Student: The target is the WHG domain-containing protein from Extibacter muris.

Target sequence: MIFGWKQMDRTMTDAAVCVSGYEALEAICRAFYQYATENPGVFNAMLWYNKFQSEETQNATEGMFSMIYRVFSTLNISKENSDHLIRTYRGFLEGFALLVNNHAFGNPISIEESFEISLQVIIAGTKALEGKK

Starting minibinder sequence: SHFLKFISGLSLEKQRRILIKMAKFVLNEARRKAKDPNFTFKGMGLQDKEDVVRMMEDVLQFIENNIDEMDEDEVLDHFRFHEEFYRRVLQ

Predicted structure:
């Protein structure tokens, strides 16, 4: 499972090369989603196993989300709000991918369009927190 | 576990080969349990039996595709995954 989290982290890191700010945040989130949905069984297993947490597994997952956290620091978002926002991004990315991988979306609208709309909603919410305490 | 201590005493090459054998064994046990109409995969959320088996098929393929890039810690982590899955889900 550690190998899978590190591979995902490398994919997200590569997506952010030579981009910054909200462009980087979007690229990172899309890379997460692509990896998770291209590796559905592996990602489901990674999430299931994560609750039994080794120190090495925690370090791998924290490293991955720390990249998103560092982007917040470049966006004039307070430390307190960044700590809350990381939960929003983690919950969205993991939850959406898990629901896709488990065939939980029954409405016959485009799942890919829903991911992009949801990402834009979260980005807009992140922008609304700039300069706030 | 006694098993993980035994494994950690082996060369990485042997650990990799044994991991693939263990992953195949656990997958075959998952397939067998899935065919039992009275068995339920506990702790797997709302995944049906076919989704749980497919998950373990995907895990085996992932290991086979990446085994030569895994270090000892990553190999031992996969051993631990299969032990926990076997104990909590298949027993």
């Amino acid at each position: 499972m550690i190998f899978g989290w590190k591979q995902m982290d490398r994919t997200m890191t590569d997506a952010a090369v030579c981009v910054s700010g909200y462009e980087a945040l979007e690229a990172i989130c899309r890379a997460f989603y692509q990896y998770a949905t291209e590796n559905p069984g592996v990602f489901n297993a990674m999430l299931w196993y994560n609750k039994f947490q080794s120190e090495e597994t925690q370090n791998a997952t924290e490293g991955m989300f720390s990249m998103i956290y560092r982007v917040f620091s470049t966006l004039n978002i307070s430390k307190e709000n960044s700590d809350h926002l990381i939960r929003t991004y983690r919950g969205f990315l993991e939850g959406f991918a898990l629901l896709v991988n488990n065939h939980a979306f029954g409405n016959p609208i485009s799942i890919e369009e829903s991911f992009e709309i949801s990402l834009q909603v979260i980005i807009a919410g992140t922008k609304a927190l700039e300069g706030k305490k | 576990s006694h098993f993980l201590k035994f494994i950690s005493g082996l060369s990485l090459e042997k650990q990799r080969r044994i991991l693939i054998k263990m992953a195949k064994f656990v997958l075959n046990e998952a397939r067998r349990k899935a065919k039992d109409p009275n068995f339920t995969f506990k702790g797997m959320g709302l995944q049906d039996k076919e989704d749980v088996v497919r998950m373990m098929e995907d895990v085996l393929q992932f290991i086979e595709n990446n085994i030569d890039e895994m270090d000892e810690d990553e190999v031992l982590d996969h051993f631990r995954f299969h032990e926990e899955f076997y104990r909590r889900v298949l027993q």

The structures and binding effects here are model predictions, so experiments could show something different.

What does the binder swap Phe62Trp do in the first trial?

Tutor: Predicted binding is weaker, so the parent sequence, our best design so far, stays unchanged. Phe62, in binder helix 3, rests against the target's Phe3, Gly4, Gln7 and Val42. Tryptophan keeps those neighbours and adds a hydrogen bond to Gln7, but binder Met70 loses contact with target Phe3. The larger ring may disturb nearby packing in this sequence.

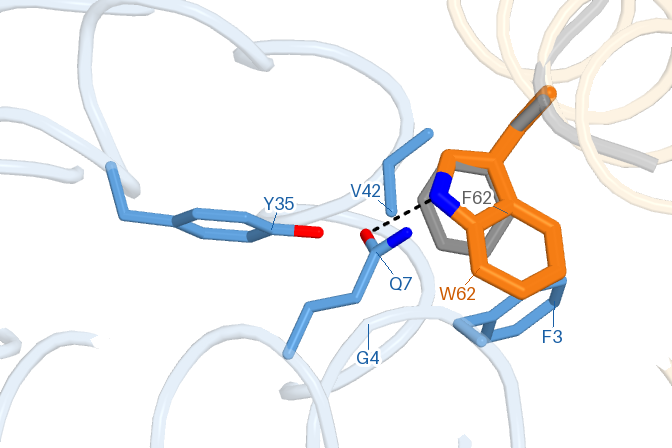
Phe62Trp, with the old side chain gray, the new one orange, and target Phe3, Gly4, Gln7, Tyr35 and Val42 blue. Each close-up shows one of several predicted models, with close polar atoms joined by dashes; some don't hold up in repeat predictions, and the text doesn't count them.

Student: What about Asp58Ala, in the same helix?

Tutor: This is expected to be a weaker binder. Asp58 lies against target Gly41 and hydrogen-bonds to its backbone. Alanine still touches Gly41, but its methyl group cannot form that bond, which may contribute to the loss.

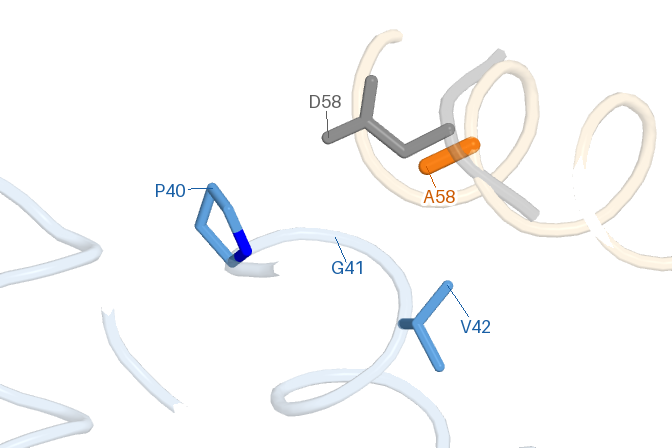
Asp58Ala beside target Pro40, Gly41 and Val42.

Student: And Asp58Val?

Tutor: Predicted binding is far weaker, and the variant has no reliable placement on the target. Valine also lacks aspartate's ability to bond to target Gly41. It branches close to the backbone too, which may suit neither the helix nor such a close approach.

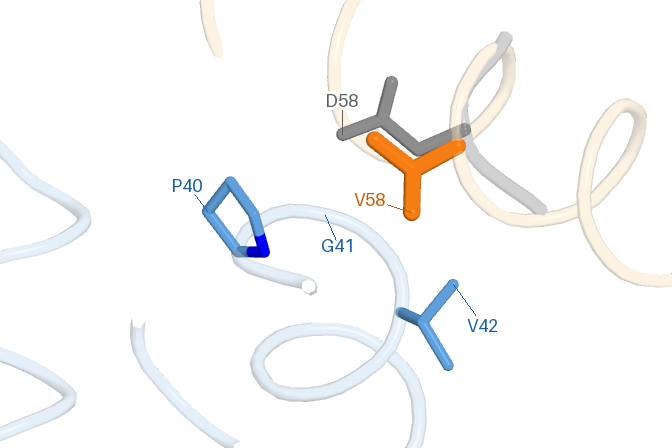
Asp58Val overlaid on the parent pose, near target Pro40, Gly41 and Val42.

Student: What happens with Asp58Gly?

Tutor: Predicted binding is about the same, and the parent sequence keeps aspartate. Glycine loses the hydrogen bond and only grazes target Gly41 and Val42, while binder Asn66 gains a hydrogen bond to target Gln7. That may compensate, so the bond to Gly41 does not appear indispensable.

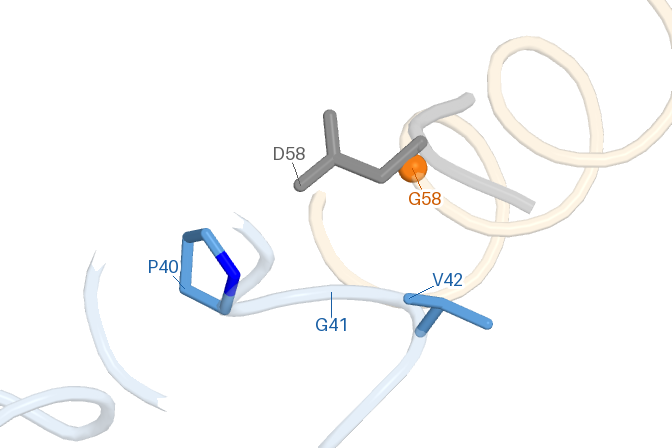
Asp58Gly beside target Pro40, Gly41 and Val42.

Student: How does Phe62Thr + Glu69Trp + Val89Met fare?

Tutor: It is expected to be a weaker binder. Thr62 only skims the target patch that phenylalanine covers, and Trp69 loses glutamate's steady contact with target Phe3. Met89, like valine, touches target Trp48. Binder Asp71 gains a salt bridge to target Lys6, but binder Asp77 and His78 lose hydrogen bonds to the backbone of target Ile2 and Met1, respectively. Losing the ring at 62 is a plausible cause, though this trial cannot isolate it.

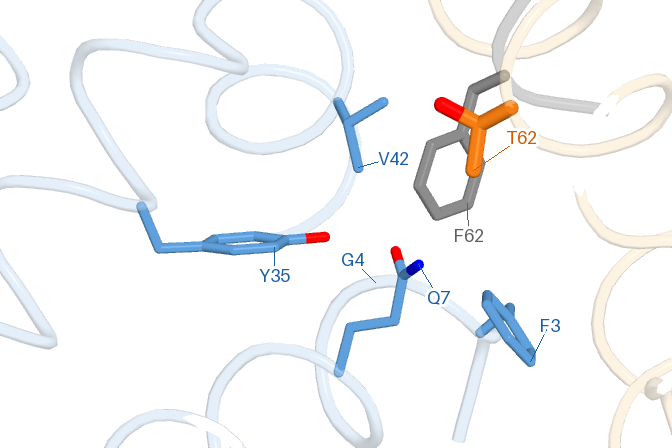
Phe62Thr among target Phe3, Gly4, Gln7, Tyr35 and Val42.

Student: What comes of Gly43Gln + Asp58Val + Glu74Val?

Tutor: Predicted binding is much weaker, with no dependable bound structure. In the parent sequence, the backbone of loop residue Gly43 hydrogen-bonds to target Trp48. Glu74, in helix 4, touches target Ile2 and Phe3 and forms a salt bridge with Lys6, which valine cannot do. Since Asp58Val alone causes a large loss, we cannot judge the other swaps.

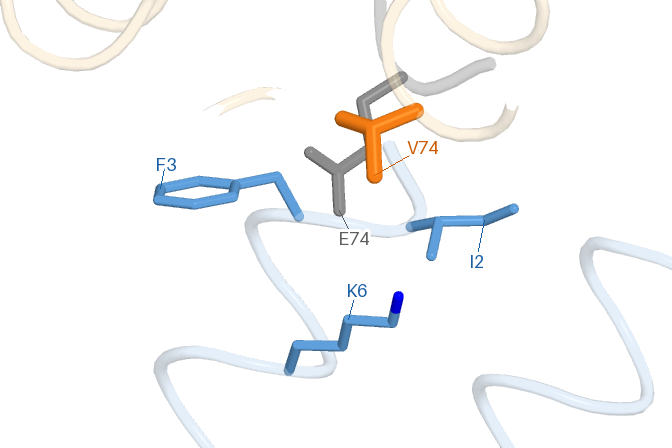
Glu74Val near target Ile2, Phe3 and Lys6.

Student: And Met55Leu + His78Phe + Phe81Gln?

Tutor: This is expected to be a far weaker binder, and its contacts are uncertain. Binder Met55 originally sits against target Gly41, Asn44 and Ala45, while binder His78 bonds to the backbone of target Met1, something a phenylalanine ring cannot do. Binder Phe81 spans target Met1, Ala45, Trp48 and Tyr49, a largely hydrophobic surface that probably suits glutamine poorly. Any of the swaps could contribute.

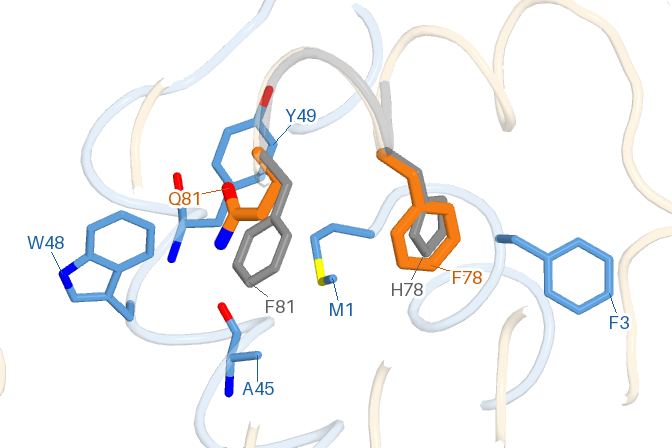
Phe81Gln + His78Phe overlaid on the parent pose, with target Met1, Phe3, Ala45, Trp48 and Tyr49.

Student: What does Phe62His + Glu69Ala + Glu74Leu give?

Tutor: Weaker predicted binding. His62 touches target Phe3 and Val42 and hydrogen-bonds to Gln7, but leaves Gly4. Ala69 has no stable target contact. Leu74 keeps target Phe3 while giving up Ile2 and the Lys6 salt bridge. Binder His78 also gains contact with target Phe3 but loses its bond to Met1. Together, the losses seem to outweigh the gains.

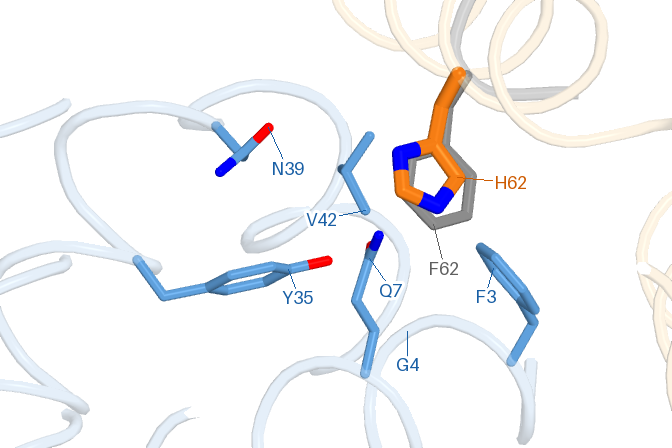
Phe62His among target Phe3, Gly4, Gln7, Tyr35, Asn39 and Val42.

Student: How about Gln47Thr + Met55Phe + Asp58Trp?

Tutor: Predicted binding is far weaker, and no convincing complex emerges. The binder's original Gln47 only brushes target Asn44 and Asn102, whereas its Met55 and Asp58 both lie against target Gly41. Two aromatic rings there could crowd the target helix, though their separate effects are unknown.

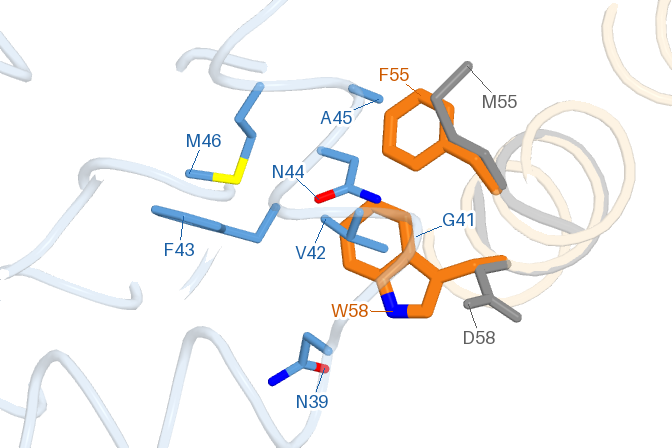
Met55Phe + Asp58Trp overlaid on the parent pose, near target Gly41, Val42, Asn44 and Ala45.

Student: What does Val89Tyr do, in binder helix 4?

Tutor: It leaves predicted binding essentially unchanged. Both side chains lean on target Trp48. Binder Gln47 gains a hydrogen bond to target Asn44, and binder Glu84 reaches target Phe52, without a clear benefit. Valine stays.

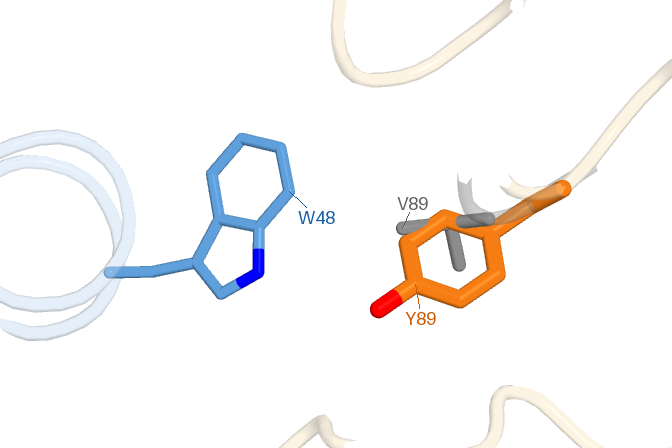
Val89Tyr beside target Trp48.

Student: And Arg88Phe, next door?

Tutor: Predicted binding is similar, so arginine stays. Arg88 rests on target Phe52, and phenylalanine reaches Trp48 as well. Binder Arg80 and Glu84 pick up target Tyr49 and Phe52, respectively, while binder His78 loses its packing against target Met1. More aromatic contact brings no evident net gain here.

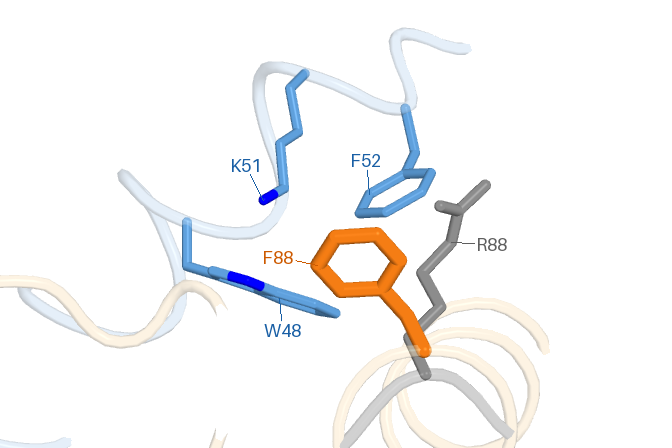
Arg88Phe near target Trp48, Lys51 and Phe52.

Student: What is the result of Val59Phe + Glu84Arg + Phe85Leu?

Tutor: It is expected to be a much weaker binder, with no trustworthy docked arrangement. In the parent sequence, Val59 touches target Met1, Glu84 just grazes target Trp48 and Tyr49, and Phe85 lies against Trp48. Crowding at 59, charge reversal at 84 or loss of the ring at 85 could each matter.

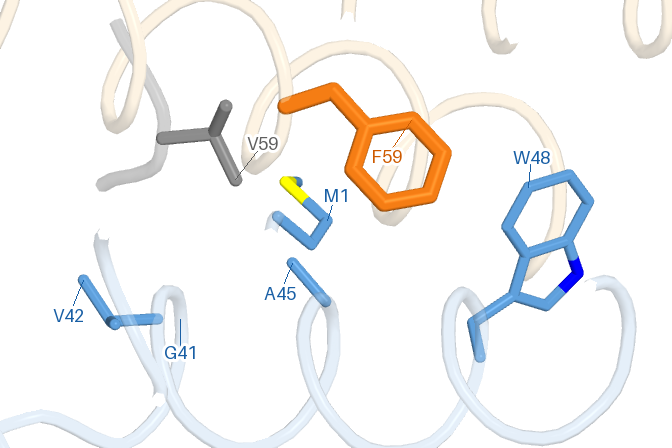
Val59Phe near target Met1, Gly41, Val42, Ala45 and Trp48.

Student: What about Met55Lys alone?

Tutor: Predicted binding is far weaker, and the binder cannot be placed with confidence. Methionine fits against the target helix at Gly41, Asn44 and Ala45. Lysine is similarly long and flexible, but charged, and burying that charge without a partner is probably costly.

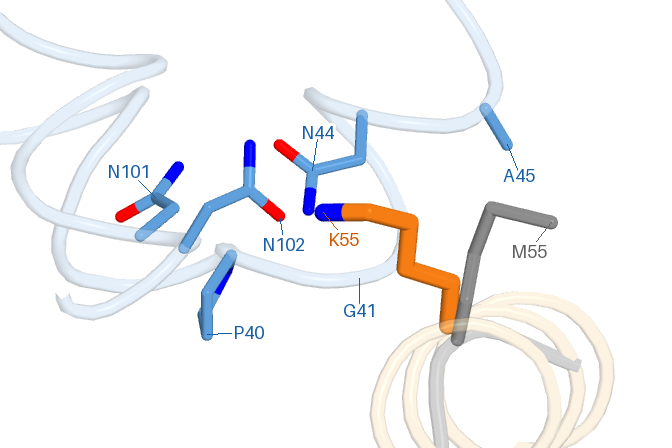
Met55Lys overlaid on the parent pose, near target Gly41, Asn44, Ala45 and Asn102.

Student: How does Arg88Lys compare with the parent sequence?

Tutor: Predicted binding hardly changes, and the swap is not kept. Lysine lies against target Phe52 as arginine does, suggesting that this contact needs nothing unique to arginine.

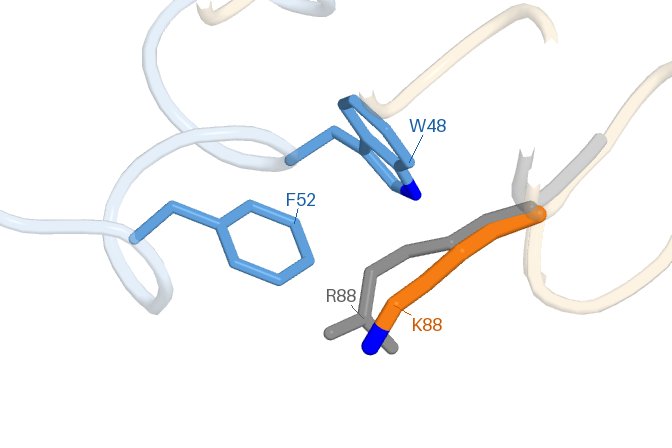
Arg88Lys beside target Trp48 and Phe52.

Student: What happens with Gln47Met, in the binder loop before helix 3?

Tutor: Predicted binding is stronger, and this becomes the parent sequence. Glutamine makes only glancing contact with target Asn44 and Asn102, whereas methionine settles against Asn44. A flexible, nonpolar chain may fit this surface better, since even a polar target residue offers atoms to pack against.

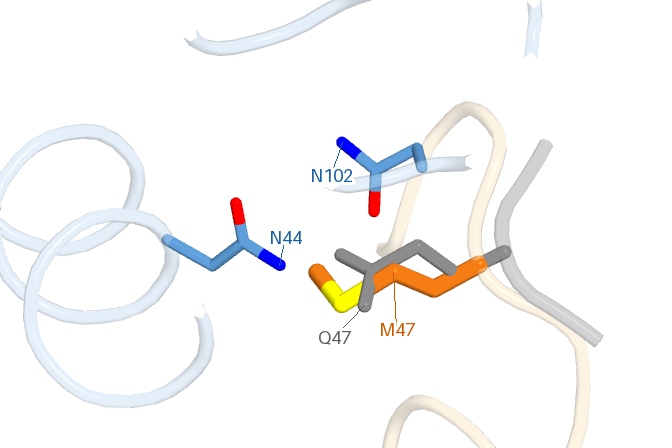
Gln47Met near target Asn44 and Asn102.

Student: On that parent sequence, what does Asp51Gln do?

Tutor: Predicted binding stays about level, so aspartate remains. Asp51, in binder helix 3, scarcely reaches target His103. Glutamine hydrogen-bonds to the backbone of target Asn102, and binder Arg88 gains contact with target Trp48. The new bond may simply replace one with water.

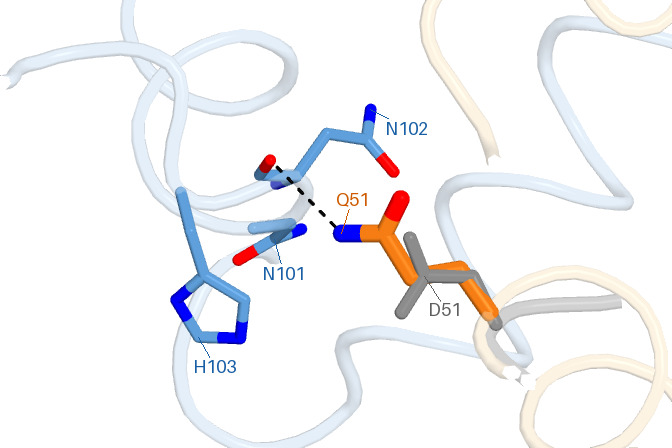
Asp51Gln beside target Asn101, Asn102 and His103.

Student: And Asp58Glu?

Tutor: It is expected to bind about equally well and is not carried forward. Glutamate preserves both the packing against target Gly41 and the bond to its backbone. The site seems to accept a longer side chain bearing the same carboxylate.

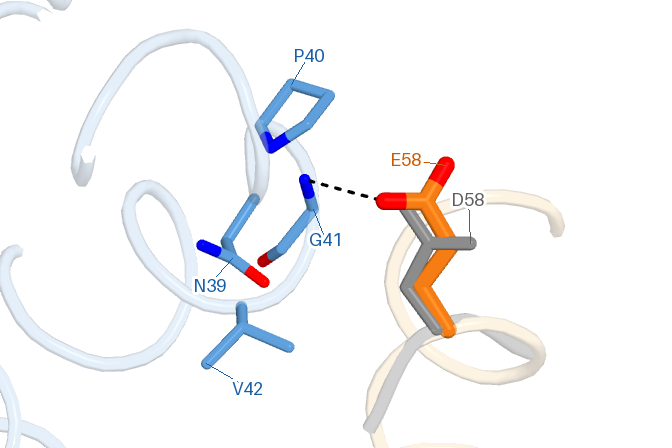
Asp58Glu near target Asn39, Pro40, Gly41 and Val42.

Student: What does Leu46Ile + Phe62Trp + His78Glu give?

Tutor: This is expected to be a stronger binder, and it becomes the parent sequence. Ile46, like leucine, touches target Asn102. Glu78 preserves histidine's packing and backbone hydrogen bond with target Met1. Trp62 keeps target Phe3, Gly4 and Val42, now reaches Met1, and hydrogen-bonds to Gln7, as does binder Asn66.

Phe62Trp alone weakens predicted binding in the starting sequence. Its effect may depend on the surrounding residues, or the other swaps may outweigh its cost, so no single swap earns the credit.

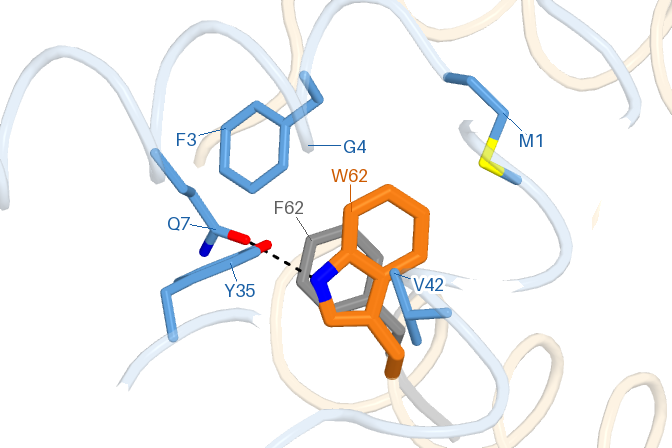
Phe62Trp among target Met1, Phe3, Gly4, Gln7, Tyr35 and Val42.

Student: Which design is best overall?

Tutor: The one carrying Leu46Ile + Gln47Met + Phe62Trp + His78Glu. Its predicted binding is far stronger than the starting design's, and its interface is modelled with confidence.

Final sequence: SHFLKFISGLSLEKQRRILIKMAKFVLNEARRKAKDPNFTFKGMGIMDKEDVVRMMEDVLQWIENNIDEMDEDEVLDEFRFHEEFYRRVLQ

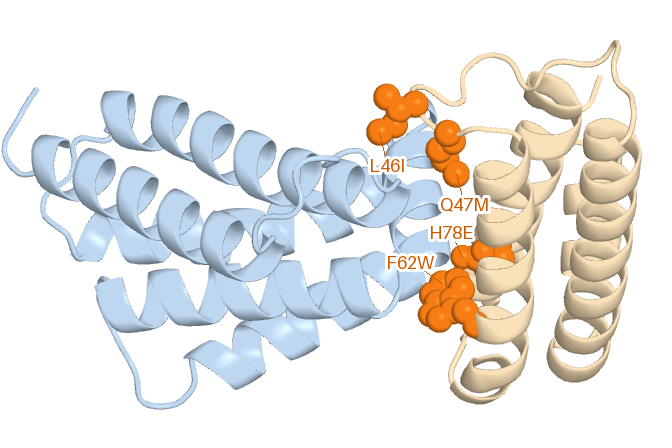
The whole final complex, with the target pale blue, the binder pale orange, and side chains that differ from the start as orange spheres.

Student: So what does this target want from a binder?

Tutor: The predictions favor hydrophobic coverage of the target's N-terminus and its helix from Gly41 to Phe52. On the binder, that means uncharged Met55, compact Val59, a large aromatic ring at 62, and Phe81 and Phe85 against target Trp48, although 59, 81 and 85 are changed only in combinations. Binder Met47 against target Asn44 is the one gain traced to a single swap.

Polar contacts surround this packing. The favored design has binder Asp77 and Glu78 bonding to the target's N-terminal backbone, and binder Glu74 paired with target Lys6. Binder position 58 accepts aspartate, glutamate or glycine, while 51, 88 and 89 tolerate the single swaps tried.

The predictions disfavor lysine at 55, alanine and especially valine at 58, and combinations that shrink residue 62 or put bulky rings at both 55 and 58. An added hydrogen bond or contact does not by itself mean stronger predicted binding.